# Side-chain changes in a minibinder against an SCP2 domain

A phenylalanine, followed directly by a leucine, gives one helix of an SCP2 domain-containing protein from Actinomycetes a distinctly hydrophobic face. This protein was the target of a 64-residue helical minibinder. All structures and outcomes below came from a structural model and remain unverified predictions.

Target sequence: MSTQAEQVTELIDLVESVPAKELEAVVAQREGGLDGSLTLVFELLVSEFNPEKAKGQGGVFQFEIASGEGPKLHYVQVDAGTCRTDKGRHENPDITIGIKFPDMLAMGVGKLPGAKAFLTGKLKLRGSPLMGTKLGEWFDHPEV

Starting binder: MKKLSKKERRRERRKRELRKYLEKYFEREGWSEEEREEVYKEVDEHWTDEEIEFALEFLKRKEQ

Folding the sequences together gives this model.
Amino acid sequence: MSTQAEQVTELIDLVESVPAKELEAVVAQREGGLDGSLTLVFELLVSEFNPEKAKGQGGVFQFEIASGEGPKLHYVQVDAGTCRTDKGRHENPDITIGIKFPDMLAMGVGKLPGAKAFLTGKLKLRGSPLMGTKLGEWFDHPEV
Amino acid sequence: MKKLSKKERRRERRKRELRKYLEKYFEREGWSEEEREEVYKEVDEHWTDEEIEFALEFLKRKEQ
């Protein structure tokens, strides 16, 4: 019965009202579970892609999201002014981003700025340092 | 007394440089003392050379 917009609003409300240490368990009980919430988060990230800032550059951002159900794998691919996401592990990512599930949700809905996540050690980065800076530059909001 | 290697001294110099940039960034962005302490602890206890370079690159771009 819920539309995608209603599902996103519900997810935002949960991130704002549920303590981070309890968030995963609460989300796991929702229809779609952790996987459904991550699908919404990655669709939001893709919607924030700004092709004018990417200026025809491309790259592959691999996400490894730690959860009580094991790692959840998603990648974001920027190519020729477009951006898409899929589940799984890309064959040759430019950068790999490790993050815990509650922090991924908070970042995805705009409650945890990416710079704060990075500086406080919530993001574990490996691969291209230059590509890491592009993740912050090519996607709008929140700015940090 | 312990003597730091050349590599360890270079790393400590880079951490001091990083702290100067972080202090400017925290003041500009209005971070709380608790948030600042969390970052300093991460830098001192957990950051790799790679993470230090990522942060320096990010912070230097923010000053421009």
């Amino acid at each position: 019965m819920s539309t995608q917009a209603e599902q996103v609003t519900e997810l935002i409300d949960l991130v704002e009202s549920v303590p981070a240490k309890e968030l995963e368990a609460v989300v796991a009980q929702r229809e779609g579970g952790l996987d459904g919430s991550l699908t919404l988060v990655f669709e939001l990230l893709v919607s924030e892609f700004n092709p004018e800032k990417a200026k025809g550059q491309g790259g592959v951002f691999q996400f490894e999201i730690a959860s009580g159900e094991g790692p959840k794998l998603h990648y974001v691919q920027v190519d020729a002014g477009t951006c898409r996401t899929d589940k799984g592990r890309h064959e040759n990512p430019d950068i790999t981003i490790g993050i815990k599930f509650p922090d991924m949700l908070a970042m995805g809905v705009g409650k945890l700025p990416g710079a704060k996540a990075f500086l406080t050690g919530k993001l574990k980065l490996r691969g291209s340092p230059l590509m890491g800076t592009k993740l912050g530059e090519w996607f709008d909001h929140p700015e940090v | 007394m312990k003597k730091l290697s050349k590599k360890e001294r270079r790393r400590e110099r880079r951490k001091r440089e990083l702290r100067k940039y972080l202090e400017k960034y925290f003041e500009r962005e209005g971070w709380s003392e608790e948030e600042r302490e969390e970052v300093y602890k991460e830098v001192d206890e957990h950051w790799t050379d790679e993470e230090i370079e990522f942060a320096l690159e990010f912070l230097k771009r923010k000053e421009q």

The phenylalanine, Phe118, lay beside Leu119 and Thr120, near a strand bearing Leu125 and a helix bearing Pro129. Throughout, residues numbered up to 64 belong to the binder and higher numbers to the target. Each variant was compared with the working design, the best found up to that point.

## Y25M, W31Q and E35S

The variant combining Y25M, W31Q and E35S was predicted to bind far more weakly, and could not be placed reliably. Tyr25 and Trp31 had rested against the target's Leu119, and Glu35 had formed a salt bridge with Lys116. Losing both the aromatic cover and the charge pair was a plausible cause.

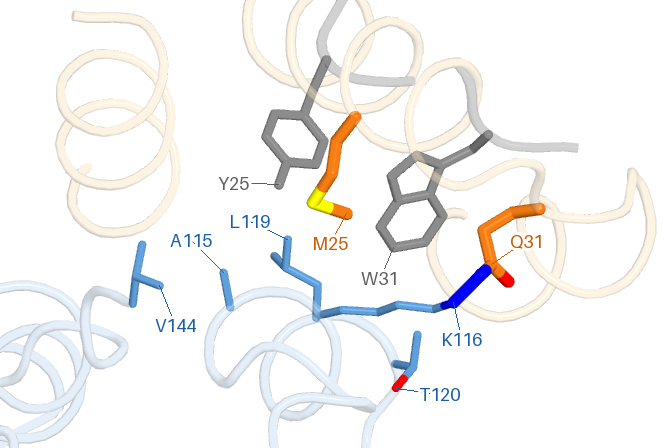
W31Q and Y25M near target Lys116 and Leu119, with old side chains gray, new ones orange and target residues blue. These views use one predicted model apiece and draw its polar contacts as dashes; some don't hold up in repeat predictions, and the text doesn't count them.

## E35N, E42R and F54W

Predicted binding was weaker with E35N, E42R and F54W. Neutral Asn35 gave up the Lys116 salt bridge, and Arg42 kept Thr120 but not Gly121. On the third helix, Phe54 had contacted Ile95, Phe118, Leu125, Ser128 and Pro129; the bulkier tryptophan exchanged Ile95 and Ser128 for Gly132.

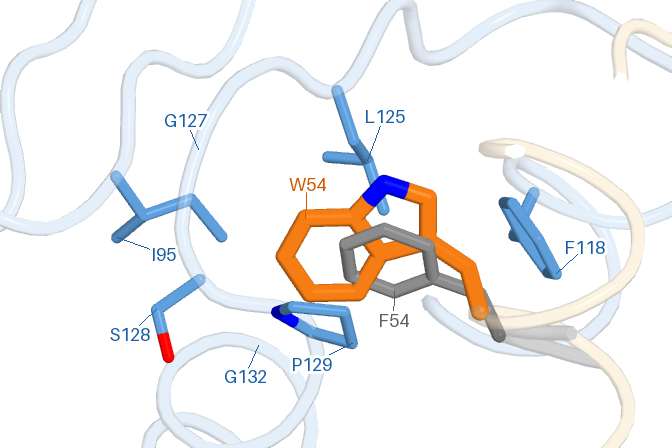
F54W among target Phe118, Leu125, Pro129 and Gly132.

## L22T, E38V and E42V

The calculation strongly disfavored L22T, E38V and E42V, finding no dependable binding arrangement. Leu22 had touched Leu119, both glutamates had lain against Thr120, and Glu38 had paired with Lys122. The short, branched replacements may have lacked the necessary reach.

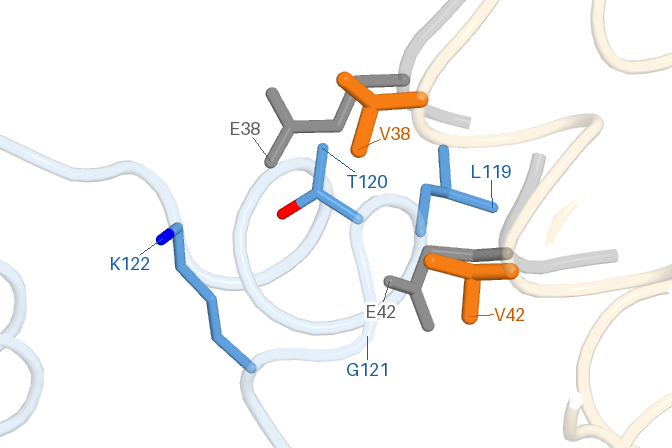
E42V and E38V beside target Thr120, Gly121 and Lys122.

## E38L, E42K and E50V

Together, E38L, E42K and E50V were predicted to be deleterious. Leu38 held neither Thr120 nor Lys122, whereas Lys42 preserved the contacts with Thr120 and Gly121. Val50, like the glutamate before it, only grazed the target. Small gains along the third helix apparently did not compensate.

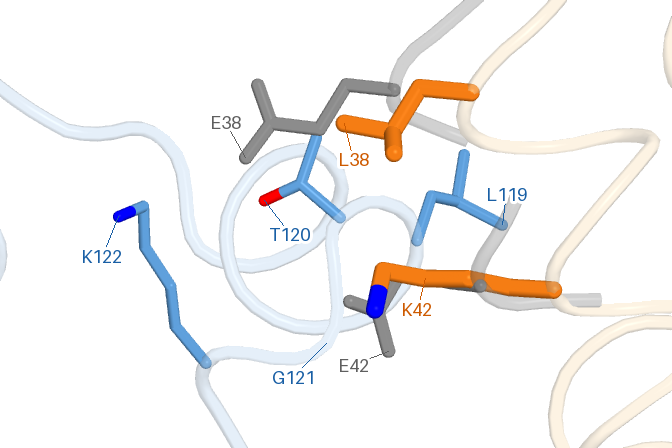
E42K and E38L beside target Thr120, Gly121 and Lys122.

## E42Y, E50M and K62Y

With E42Y, E50M and K62Y, predicted binding was much weaker and the binder's placement uncertain. Only Glu42 had been firmly engaged, so a ring may have fitted poorly against Thr120 and Gly121, although the changes could not be separated.

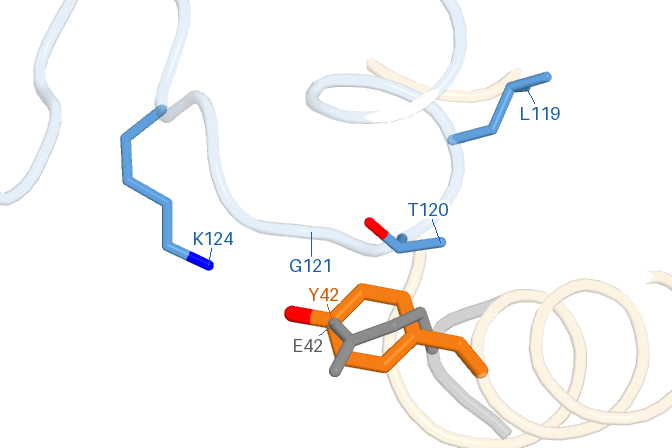
E42Y near target Thr120, Gly121 and Lys124.

## L22F, E38S and V39I

L22F, E38S and V39I were heavily disfavored by the calculation, which gave no trustworthy complex. Leu22 and Val39 had both met Leu119, and enlarging them may have crowded it. Serine also lacked the length and charge with which Glu38 had engaged Lys122.

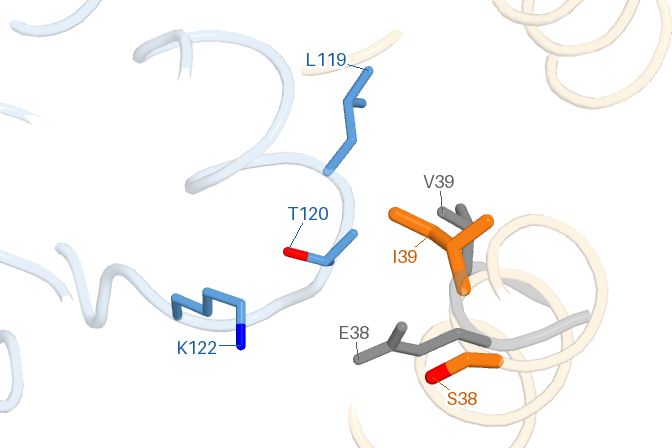
V39I and E38S near target Leu119, Thr120 and Lys122.

## E51F and F54Y

The variant carrying E51F and F54Y was predicted to bind more weakly. Phe51 lay against Phe118, which the glutamate had only brushed, but Tyr54 retained just Pro129, and Ala55 lost Phe118. The new ring may have displaced its neighbors from that hydrophobic surface.

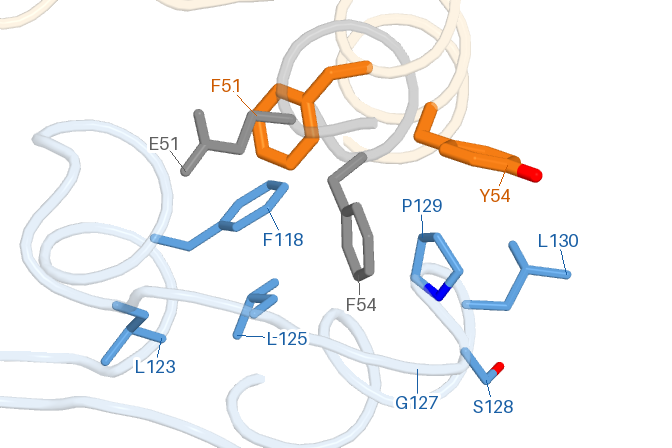
F54Y and E51F near target Phe118, Leu125 and Pro129.

## E42D, F54K and F58L

E42D, F54K and F58L also weakened predicted binding. The binder shifted, Asp42 left Thr120 and Gly121, Lys54 left the Phe118 patch, and Leu58 lost the contact of Phe58 with Ala115. All three touched the target only lightly. A charge at position 54 probably suited its nonpolar surroundings poorly.

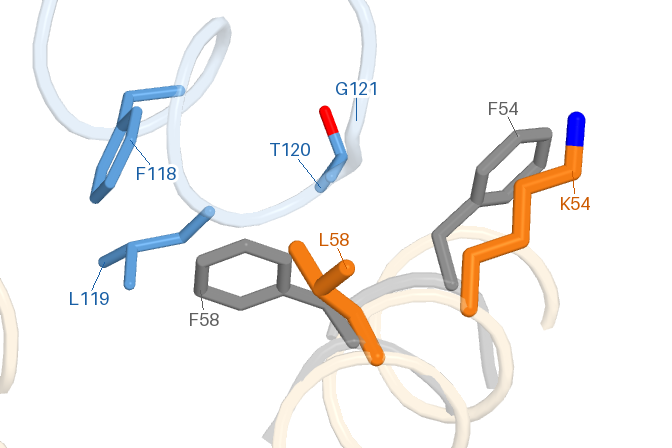
F54K and F58L near target Phe118, Leu119 and Thr120, with the old binder laid onto the new pose.

## L22R and A55D

The pair L22R and A55D was predicted to be deleterious. Arg22 replaced hydrophobic contact with Leu119 by a hydrogen bond to its backbone, while Asp55 kept the Phe118 contact but brought a charge to it. The binder moved, gaining polar links to Lys100 and Lys124 while Trp31 and Glu35 lost their partners.

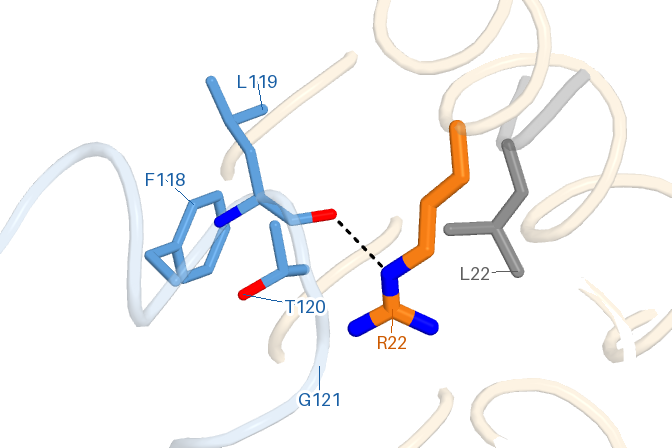
L22R near target Leu119, with the old binder laid onto the new pose.

## E38D, F54Y and F58I

The calculation disfavored E38D, F54Y and F58I. The shorter Asp38 lost Thr120 and Lys122, and Glu42 also disengaged. Tyr54 kept Phe118, Leu125 and Pro129, but Ile58 merely skimmed Ala115, where the phenyl ring had rested. Looser contact along both helices may explain the result.

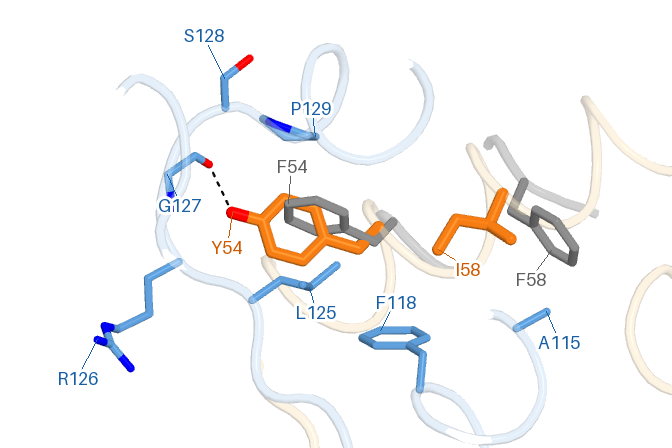
F54Y and F58I near target Ala115, Phe118, Leu125 and Pro129.

## V39L and F54I

Predicted binding was far weaker with V39L and F54I, and no reliable pose emerged. Val39 had sat against Leu119 and Thr120, and Phe54 against the Phe118 patch. Both stayed hydrophobic, suggesting a problem of shape, but this variant could not show at which position.

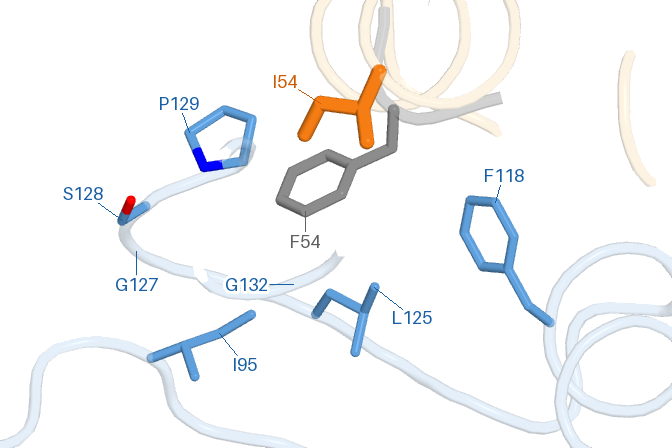
F54I near target Phe118, Leu125 and Pro129, with the variant laid onto the earlier design's pose.

## Y25G, E38H and R61A

Y25G, E38H and R61A were predicted to be severely deleterious, leaving the complex poorly defined. Glycine removed a ring from Leu119 and may have destabilized the first helix. The other changes eliminated the salt bridges from Glu38 to Lys122 and from Arg61 to Glu137.

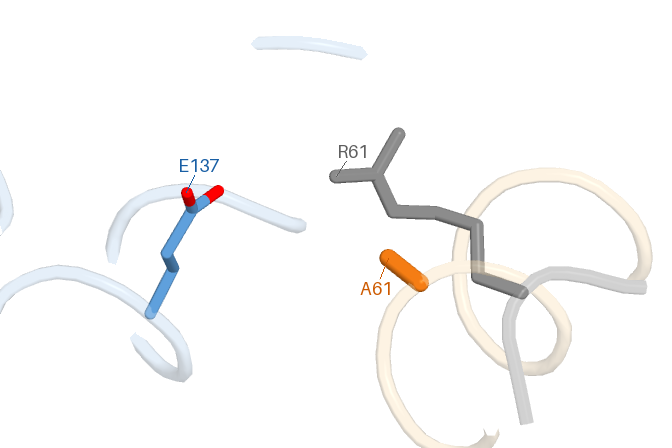
R61A opposite target Glu137.

## W31F, V39T and W47Y

The variant with W31F, V39T and W47Y was predicted to bind more tightly and became the working design. Phe31 preserved the contacts with Lys116 and Leu119, while Thr39, similar in shape to valine, kept Leu119 but not Thr120. Where Trp47 had simply leaned on Leu119, Tyr47 hydrogen-bonded to its backbone. Glu51 also gained a salt bridge with Lys124. These polar links may have helped, though no change was tested alone.

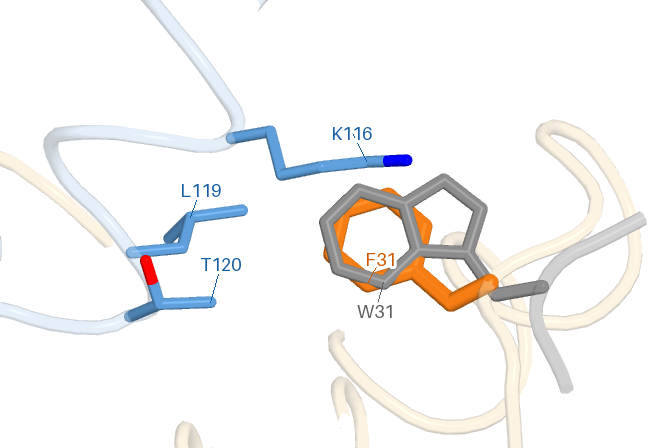
W31F beside target Lys116, Leu119 and Thr120.

## Y25L, F31L and F54V

Against this new working design, Y25L, F31L and F54V were strongly disfavored by the calculation, and the binder found no credible position. Rings that had covered Leu119, Lys116 and the Phe118 patch all gave way to smaller aliphatic groups, probably removing too much contact surface at once.

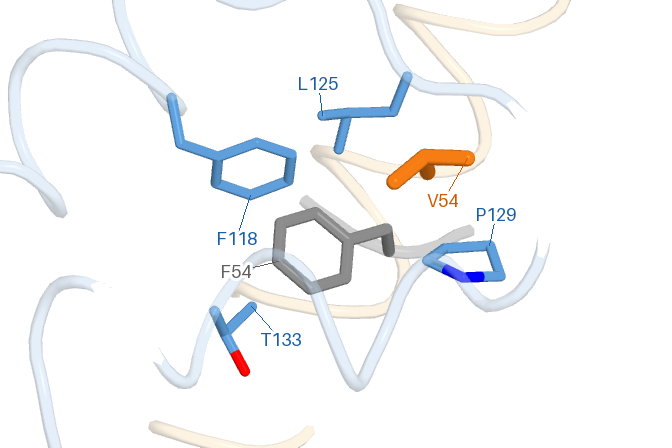
F54V among target Phe118, Leu125, Pro129 and Thr133.

## E38I, K62E and E63A

E38I, K62E and E63A were predicted to be beneficial and were carried forward. Ile38 stayed against Thr120 without the Lys122 salt bridge, showing that this pair was dispensable here. Positions 62 and 63 had no lasting target contact before or after. Glu51 gained a hydrogen bond to the Leu125 backbone, while Glu42 lost a salt bridge with Lys124. The contacts did not clearly explain the gain.

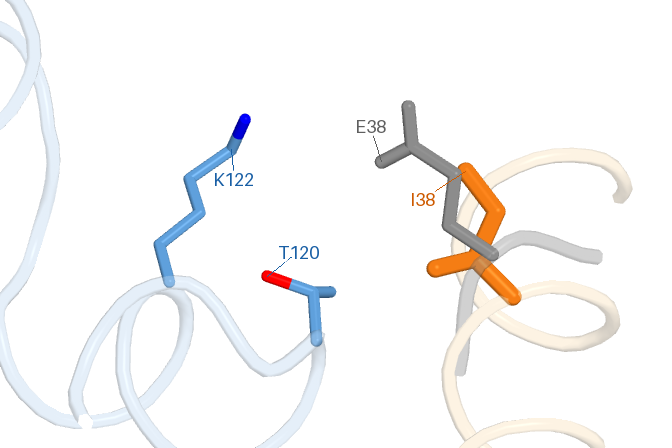
E38I beside target Thr120 and Lys122.

## F31Y and F54I

Predicted binding was stronger with F31Y and F54I, and both were retained. Tyr31 kept Lys116 but released Leu119. Ile54 held Phe118, Leu125 and Pro129, and touched Gly132 in place of Thr133, so this patch did not require a ring. The earlier poor outcome with F54I may therefore have reflected V39L or the different surrounding sequence.

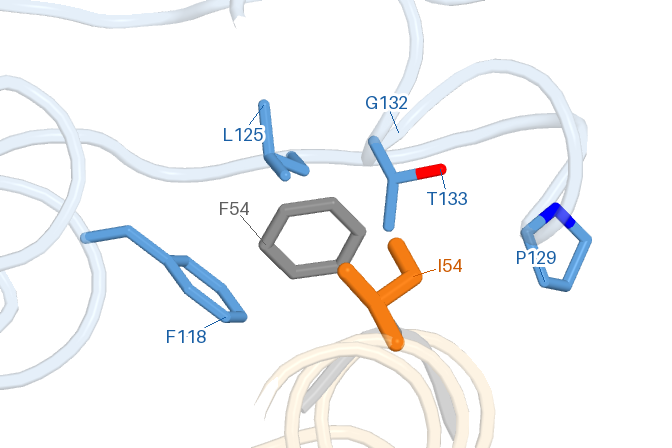
F54I among target Phe118, Leu125, Pro129, Gly132 and Thr133.

## The final design

This last variant was the best overall. It carried W31Y, E38I, V39T, W47Y, F54I, K62E and E63A, and was predicted to bind far more tightly than the starting design, with a confidently modelled interface.

Final binder: MKKLSKKERRRERRKRELRKYLEKYFEREGYSEEEREITYKEVDEHYTDEEIEIALEFLKREAQ

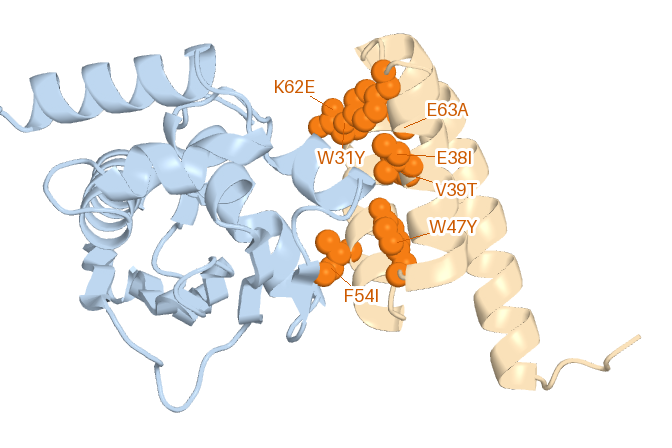
The final complex, with the target pale blue, the binder pale orange and side chains that differ from the start as orange spheres.

## What the target wants from a binder

The predictions favored covering two neighboring hydrophobic features. The target's Leu119 was surrounded by the binder's Leu22, Tyr25, a compact Thr39 and Tyr47, which also hydrogen-bonded to its backbone. The patch formed by Phe118, Leu125 and Pro129 suited a substantial nonpolar residue at position 54, isoleucine in the best design, with a small Ala55 beside it and Phe58 against Ala115.

At the margins, the favored arrangement placed an aromatic residue at 31 and Glu35 against Lys116, and Ile38 and Glu42 against Thr120. Glu50 and Glu51 bonded to the backbone of Gly127 and Leu125, respectively, while Glu51 paired with Lys124 and Arg61 with Glu137.

The calculation disfavored variants that removed the rings at 25, 31 or 58, enlarged position 39, replaced Glu42, or put charges at 22, 54 or 55. Because every variant combined changes, these are patterns to avoid rather than established effects of single residues.